# Tuning a minibinder against a Hoeflea DUF2442 protein

The target is a DUF2442 domain-containing protein from Hoeflea. Its site consists mostly of loops and a helical stretch, where acidic side chains lie among hydrophobic ones.

Target sequence: MTDSFPLVDVISARPREGQVLSLTFSTGEIGEISLAKMIETGGPMVEPLRDPAVFAQVFVELGAPAWPHGFDLDAIALYIDMRDRGLLRKPAA

The starting binder, a helical minibinder of 89 residues: SRPYRERLRRIKERLARYDPESADFDEDYSLMRKAISILIQEEGGGDPELLDARRRLTFYRLSGEYMPDEEIEEIIEILMVKMERFLRQ

Folding the sequences together gives this model.
Amino acid sequence: MTDSFPLVDVISARPREGQVLSLTFSTGEIGEISLAKMIETGGPMVEPLRDPAVFAQVFVELGAPAWPHGFDLDAIALYIDMRDRGLLRKPAA
Amino acid sequence: SRPYRERLRRIKERLARYDPESADFDEDYSLMRKAISILIQEEGGGDPELLDARRRLTFYRLSGEYMPDEEIEEIIEILMVKMERFLRQ
């Protein structure tokens, strides 16, 4: 019942067109994910991300993608979601 | 020696004003996650209450459900005690 989730951090987060983040995880895995659905249906903390200029201000803080107004993503949940959807790849060694 | 002290003080102040009738879950979620992350990093990993709180937040984020108000209040109580202890140092 202890830690059933992988211990991962986001190392880098880069904004792309269409509300997409390009992510690198501490596992060495990389991938892209669209946040469009989340932004479409999210509440007041997510609403500012509808502005492309605000979306582009993403940075990494405490191992997670974050924005200056205080919203952030759960790096472990993000990793699990991307892994389960087949959005992750590992660059050649 | 504590680069996150001022950040944690601000988080503590905002979580102290938690009101389930006017709460924004995304805001509260982010504040709780940040506090947990700072505390784990600055006081060393292994505090079972912090690890459990982190797991519970991730579970609700993965399920897509909002965490019940009572569970949010429980986590905030745990965090308030630990943040106060950290800031006293």
């Amino acid at each position: 019942m202890t830690d059933s989730f992988p211990l991962v951090d986001v190392i880098s987060a880069r904004p792309r067109e269409g509300q997409v983040l390009s992510l690198t995880f501490s596992t060495g895995e990389i991938g892209e994910i669209s946040l469009a659905k989340m932004i479409e249906t999210g509440g007041p903390m997510v609403e500012p991300l509808r502005d492309p200029a605000v979306f582009a201000q993403v940075f990494v803080e405490l191992g997670a993608p974050a924005w200056p107004h205080g919203f952030d993503l759960d790096a472990i949940a993000l990793y699990i979601d991307m892994r389960d959807r087949g959005l992750l790849r590992k660059p050649a060694a | 020696s504590r680069p996150y002290r001022e950040r944690l003080r601000r988080i503590k102040e905002r979580l102290a004003r938690y009101d389930p009738e006017s709460a924004d879950f995304d805001e509260d979620y982010s504040l709780m996650r940040k506090a947990i992350s700072i505390l784990i990093q600055e006081e060393g990993g292994g505090d079972p209450e912090l690890l459990d709180a982190r797991r519970r937040l991730t579970f609700y984020r993965l399920s897509g459900e909002y965490m019940p108000d009572e569970e949010i209040e429980e986590i905030i109580e745990i965090l308030m005690v630990k943040m106060e202890r950290f800031l006293r140092q």

All structures and effects on binding here are a prediction model's plausible guesses, not measurements. Each mutant is compared with the parent sequence, the best design so far, and its replacements are carried forward only where stated.

## S30K/R33N/S37L

What happens when three positions on the binder's second helix change together? Predicted affinity decreases. Lys30 rests against target Asp74 but lacks serine's hydrogen bonds to target Asp72, and Asn33 gives up arginine's salt bridge to target Asp74. Leu37 still meets target Leu62. The whole binder shifts, and no single replacement can be blamed.

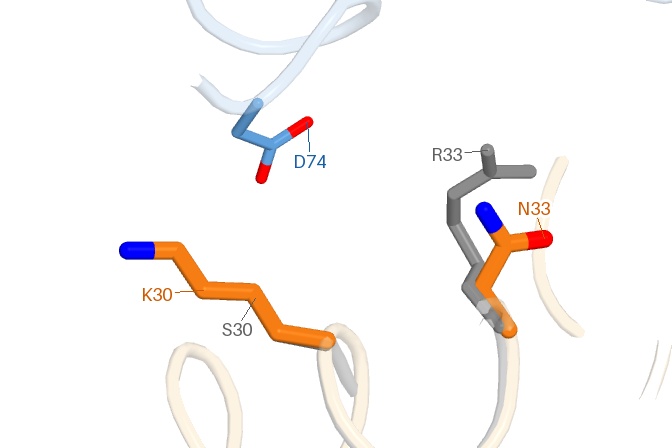
S30K and R33N near target Asp74, with the old binder laid onto the new pose, old side chains gray, new ones orange and target residues blue. Dashes in these pictures mark polar contacts in a single prediction; a bond that most other predictions lack is treated as absent in the text.

## R7E/S37D/E43L

How does the binder fare with R7E/S37D/E43L? It comes out far behind in the prediction, with no reliable placement. In the parent sequence, Arg7 pairs with target Glu61, Ser37 touches target Leu62, and Glu43 has no lasting contact. The added carboxylates may be repelled by this acidic site.

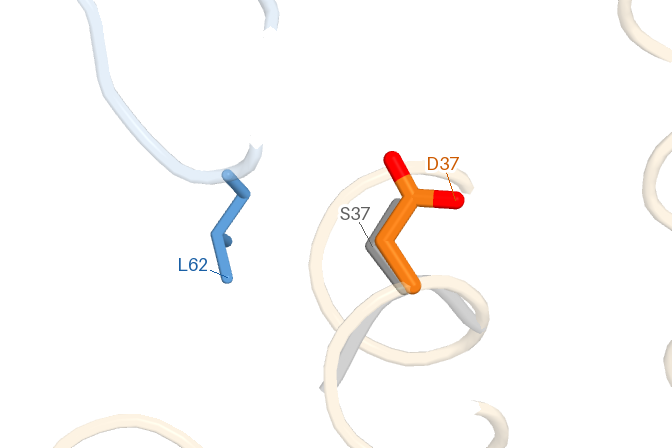
S37D beside target Leu62, with the mutant laid onto the earlier pose.

## D26Y/E27M/I38F

Does a more hydrophobic second helix suit the target? These replacements are expected to hurt greatly. Binder Asp26 originally lies against target Met45, Val46 and Phe71, binder Glu27 against target Met45, and binder Ile38 against target Leu62. The mutant's position is too uncertain to show what the new side chains do.

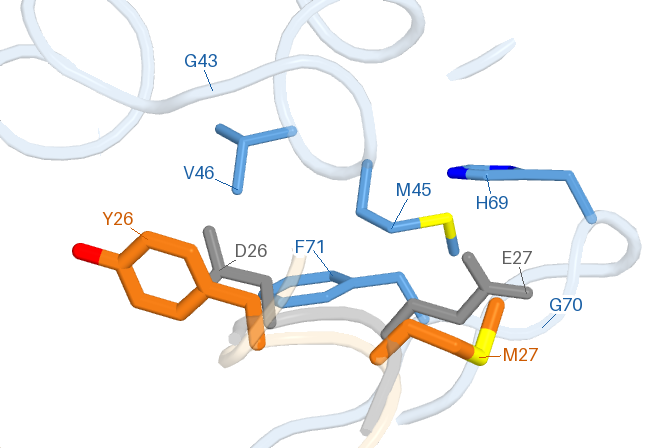
D26Y and E27M near target Met45, Val46 and Phe71.

## R7H

Can histidine stand in for Arg7 on the binder's first helix? Predicted affinity falls sharply, and no dependable arrangement emerges. Histidine is shorter and mostly neutral, so it probably cannot sustain the salt bridge to target Glu61.

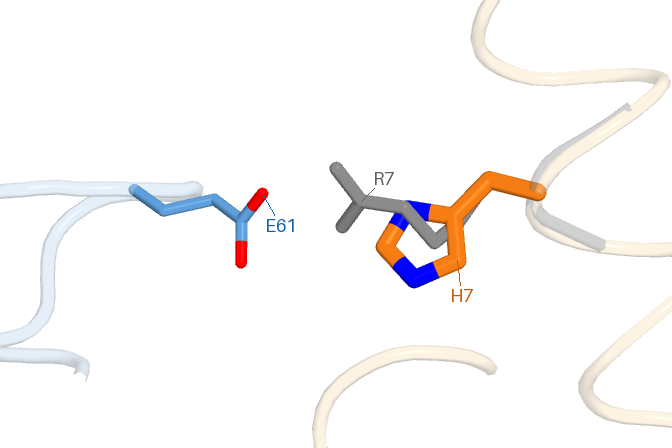
R7H beside target Glu61, overlaid on the earlier pose.

## R61K

What about exchanging one positive residue for another on the binder's third helix? R61K is predicted to be harmful. Lysine touches target Ala77 just as arginine does, while the distant binder Asp26 loses touch with target Met45. The local contacts do not explain the result.

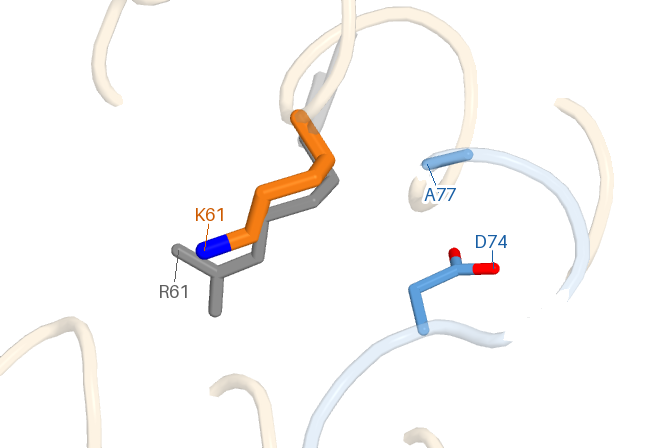
R61K near target Asp74 and Ala77.

## R54E

Does reversing the charge at position 54, also on the third helix, matter? R54E is predicted to destabilize the complex severely. Binder Arg54 only grazes target Leu7, yet the mutant cannot be placed with confidence. Repulsion from the target's aspartates could act without direct contact.

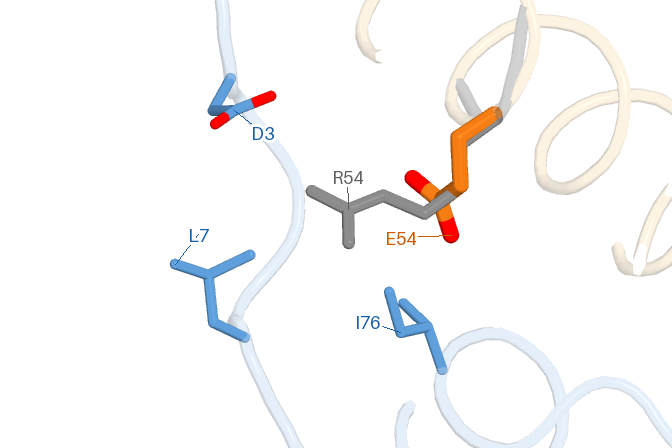
R54E near target Asp3, Leu7 and Ile76, overlaid on the earlier pose.

## R54K

And lysine at the same position? Predicted affinity increases, and R54K enters the parent sequence. Lys54 settles against target Phe5 while keeping the positive charge. Elsewhere, binder Arg33 shifts from target Asp74 toward target Asp72 and the target Leu62 backbone, and binder Asp24 and Arg61 lose contacts, so the benefit may not be purely local.

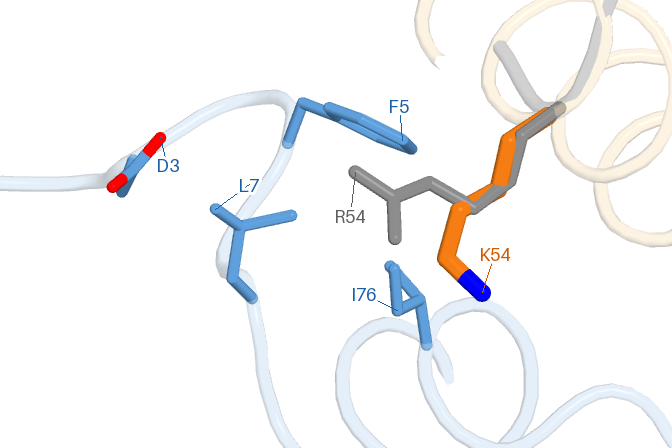
R54K among target Asp3, Phe5, Leu7 and Ile76.

## R7F

Would an aromatic ring serve at binder position 7? R7F comes out far behind in the prediction, and its docking is uncertain. Phenylalanine cannot form a salt bridge with target Glu61, which suggests the same problem as with histidine.

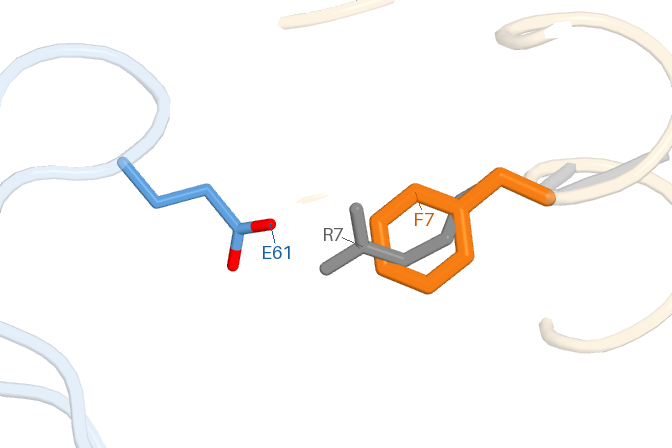
R7F beside target Glu61, overlaid on the earlier pose.

## Y29A

What follows from trimming Tyr29, on the binder's second helix, to alanine? Y29A is expected to help, and it is kept. Tyrosine's hydrogen bond and packing with target Asp74 disappear, but binder Arg33 now lies against that aspartate in a salt bridge, and binder Arg61 regains target Ala77. Removing the ring may make room for a charged partner.

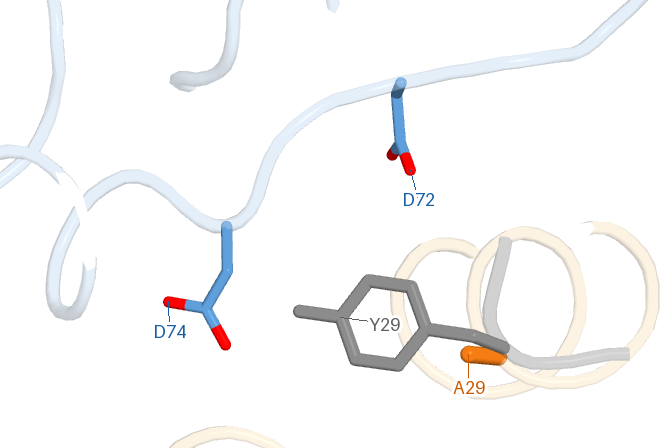
Y29A near target Asp72 and Asp74.

## D26I

Is isoleucine a match for binder position 26? D26I is predicted to be very harmful. It touches target Met45 and Phe71 as aspartate does, but binder Ser30 loses its hydrogen bond to the target Asp72 backbone, and binder Arg33 its salt bridge to target Asp74. Aspartate may help position the helix for these polar contacts.

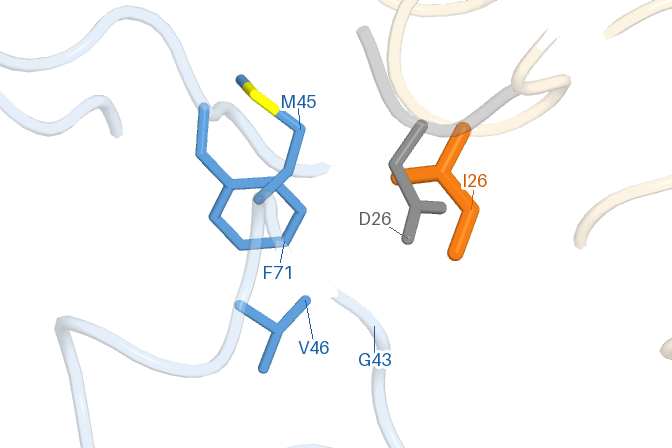
D26I near target Met45, Val46 and Phe71.

## R7K/K34M/R55Q

What if each of the first three helices takes a replacement? Predicted affinity drops steeply, leaving no trustworthy pose. In the parent sequence, Arg7 pairs with target Glu61 and Arg55 leans on target Phe5. Binder Lys34 touches target Leu62 and Asp72 and hydrogen-bonds to the target Gly70 backbone. Lost positive charge is a plausible cause, though the replacements cannot be separated.

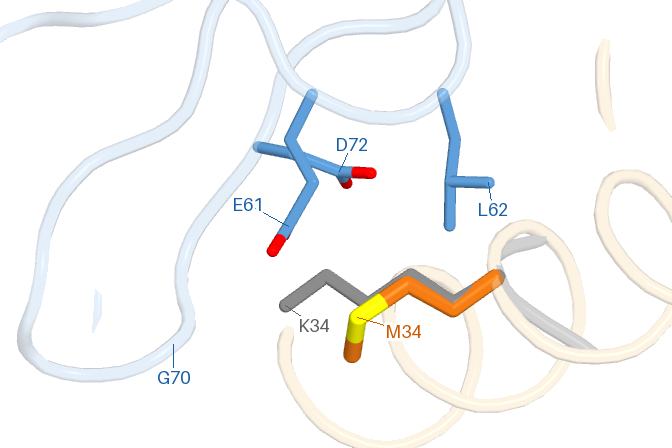
K34M among target Glu61, Leu62, Gly70 and Asp72, overlaid on the earlier pose.

## I38L/L57F/L62V

Are the binder's hydrophobic side chains interchangeable? This combination is expected to hurt badly. Beforehand, binder Ile38 meets target Leu62, binder Leu57 brushes target Asp74, and the binder's own Leu62 sits on target Ala77 and Ile80. Shape may matter here, but the mutant's placement is too doubtful to tell.

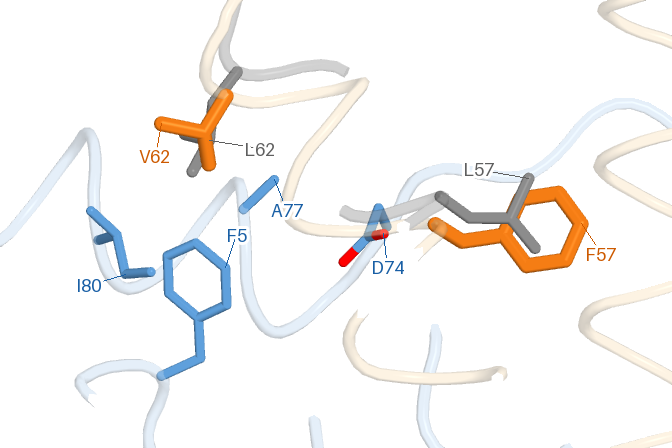
L62V and L57F near target Phe5, Asp74, Ala77 and Ile80.

## D26S

How does a small polar residue do at binder position 26? D26S is predicted to destabilize the complex strongly. Serine scarcely reaches target Met45 and Phe71, and binder Arg33 again loses its salt bridge to target Asp74. Polarity alone apparently cannot replace aspartate.

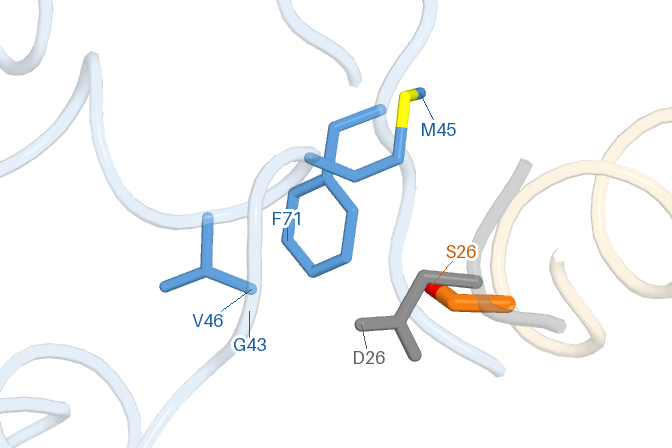
D26S near target Met45, Val46 and Phe71.

## S37A/Q41R/R61S

What comes of adding an arginine to the second helix while shortening two other side chains? The mutant comes out ahead in the prediction and becomes the parent sequence. Where binder Gln41 only skims target Leu62, Arg41 lies along it, hydrogen-bonds to its backbone and forms a salt bridge with target Asp9. Binder Ala37 largely withdraws from target Leu62, and binder Ser61 keeps target Asp74 but loses target Ala77. The new arginine contacts are suggestive, but the gain belongs to the set.

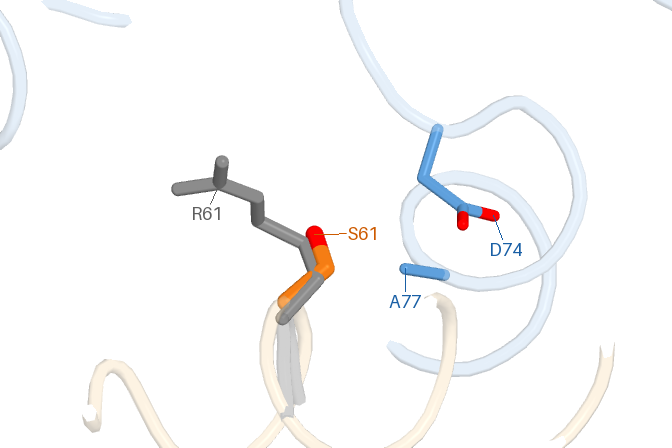
R61S near target Asp74 and Ala77.

## D26Y

What does tyrosine do at binder position 26 on its own? Predicted affinity decreases. The ring reaches target Val46 as well as Met45 and Phe71, but binder Arg41 loses its salt bridge to target Asp9. Once more, replacing this aspartate seems to disturb polar contacts farther along the helix.

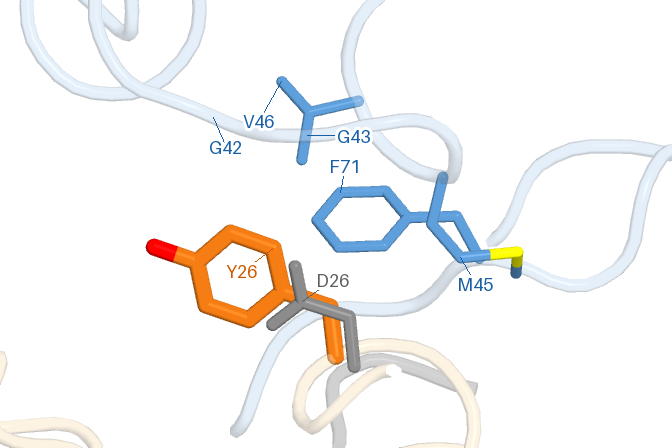
D26Y near target Gly42, Gly43, Met45, Val46 and Phe71.

## K54R

What if binder position 54 returns to arginine? K54R is predicted to be harmless but no improvement, so lysine stays. Arginine keeps target Phe5, trades target Leu7 for Ile76 and pairs with target Asp74, while binder Thr58 stops packing against that aspartate. Lysine's earlier advantage seems to depend on the surrounding sequence.

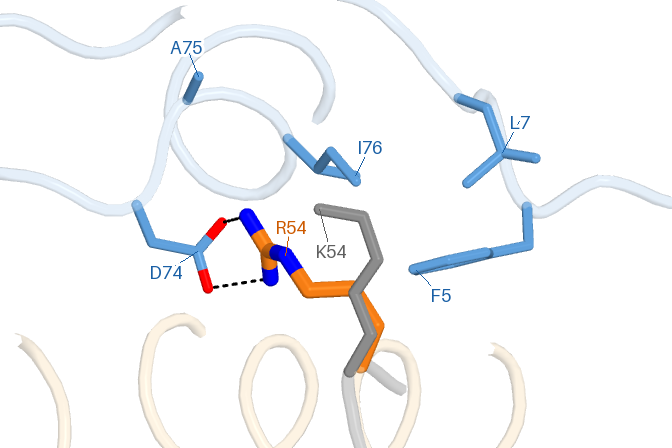
K54R among target Phe5, Leu7, Asp74 and Ile76.

## Y4L/E27L/K54E

How do two leucines combine with glutamate at binder position 54? The mutant falls far behind in the prediction. Binder Leu4 nearly loses tyrosine's contact with target Leu62, binder Leu27 retains target Met45, and binder Glu54 leaves target Phe5 and Leu7 for Ile76. The result echoes R54E, although the leucines may contribute.

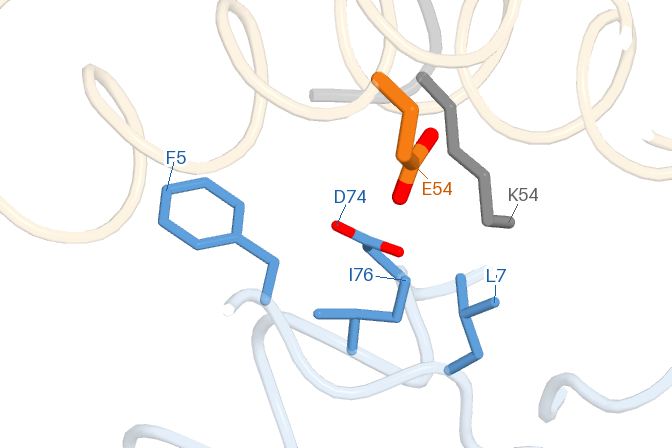
K54E among target Phe5, Leu7, Asp74 and Ile76.

## Y29A/S37A/Q41R/R54K/R61S

The best design carries these five replacements and comes out far ahead of the start in the prediction, with a confidently modelled interface.

Final sequence: SRPYRERLRRIKERLARYDPESADFDEDASLMRKAIAILIREEGGGDPELLDAKRRLTFYSLSGEYMPDEEIEEIIEILMVKMERFLRQ

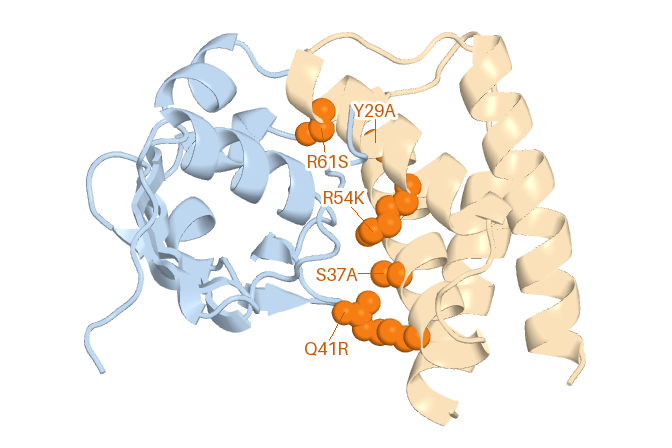
The final complex, with the target pale blue, the binder pale orange and side chains that differ from the start as orange spheres.

## What this target wants

The predictions favor long, positive side chains facing the target's acids. Binder Arg7, Arg33, Arg41 and Arg55 pair with target Glu61, Asp72, Asp9 and Asp3, respectively, and binder position 54 suits lysine or arginine. Binder Ser30, Lys34 and Thr58 add hydrogen bonds to target Asp72, Gly70 and Asp74.

Hydrophobic contacts complete the modelled interface: binder Tyr4 and Ile38 cover target Leu62, and binder Leu62 covers target Ala77 and Ile80. The predictions also prefer alanine to tyrosine at binder position 29, and aspartate to every alternative tried at 26, despite its hydrophobic neighbors. They argue against glutamate at 54, giving up Arg7, and reshaping several hydrophobic side chains at once.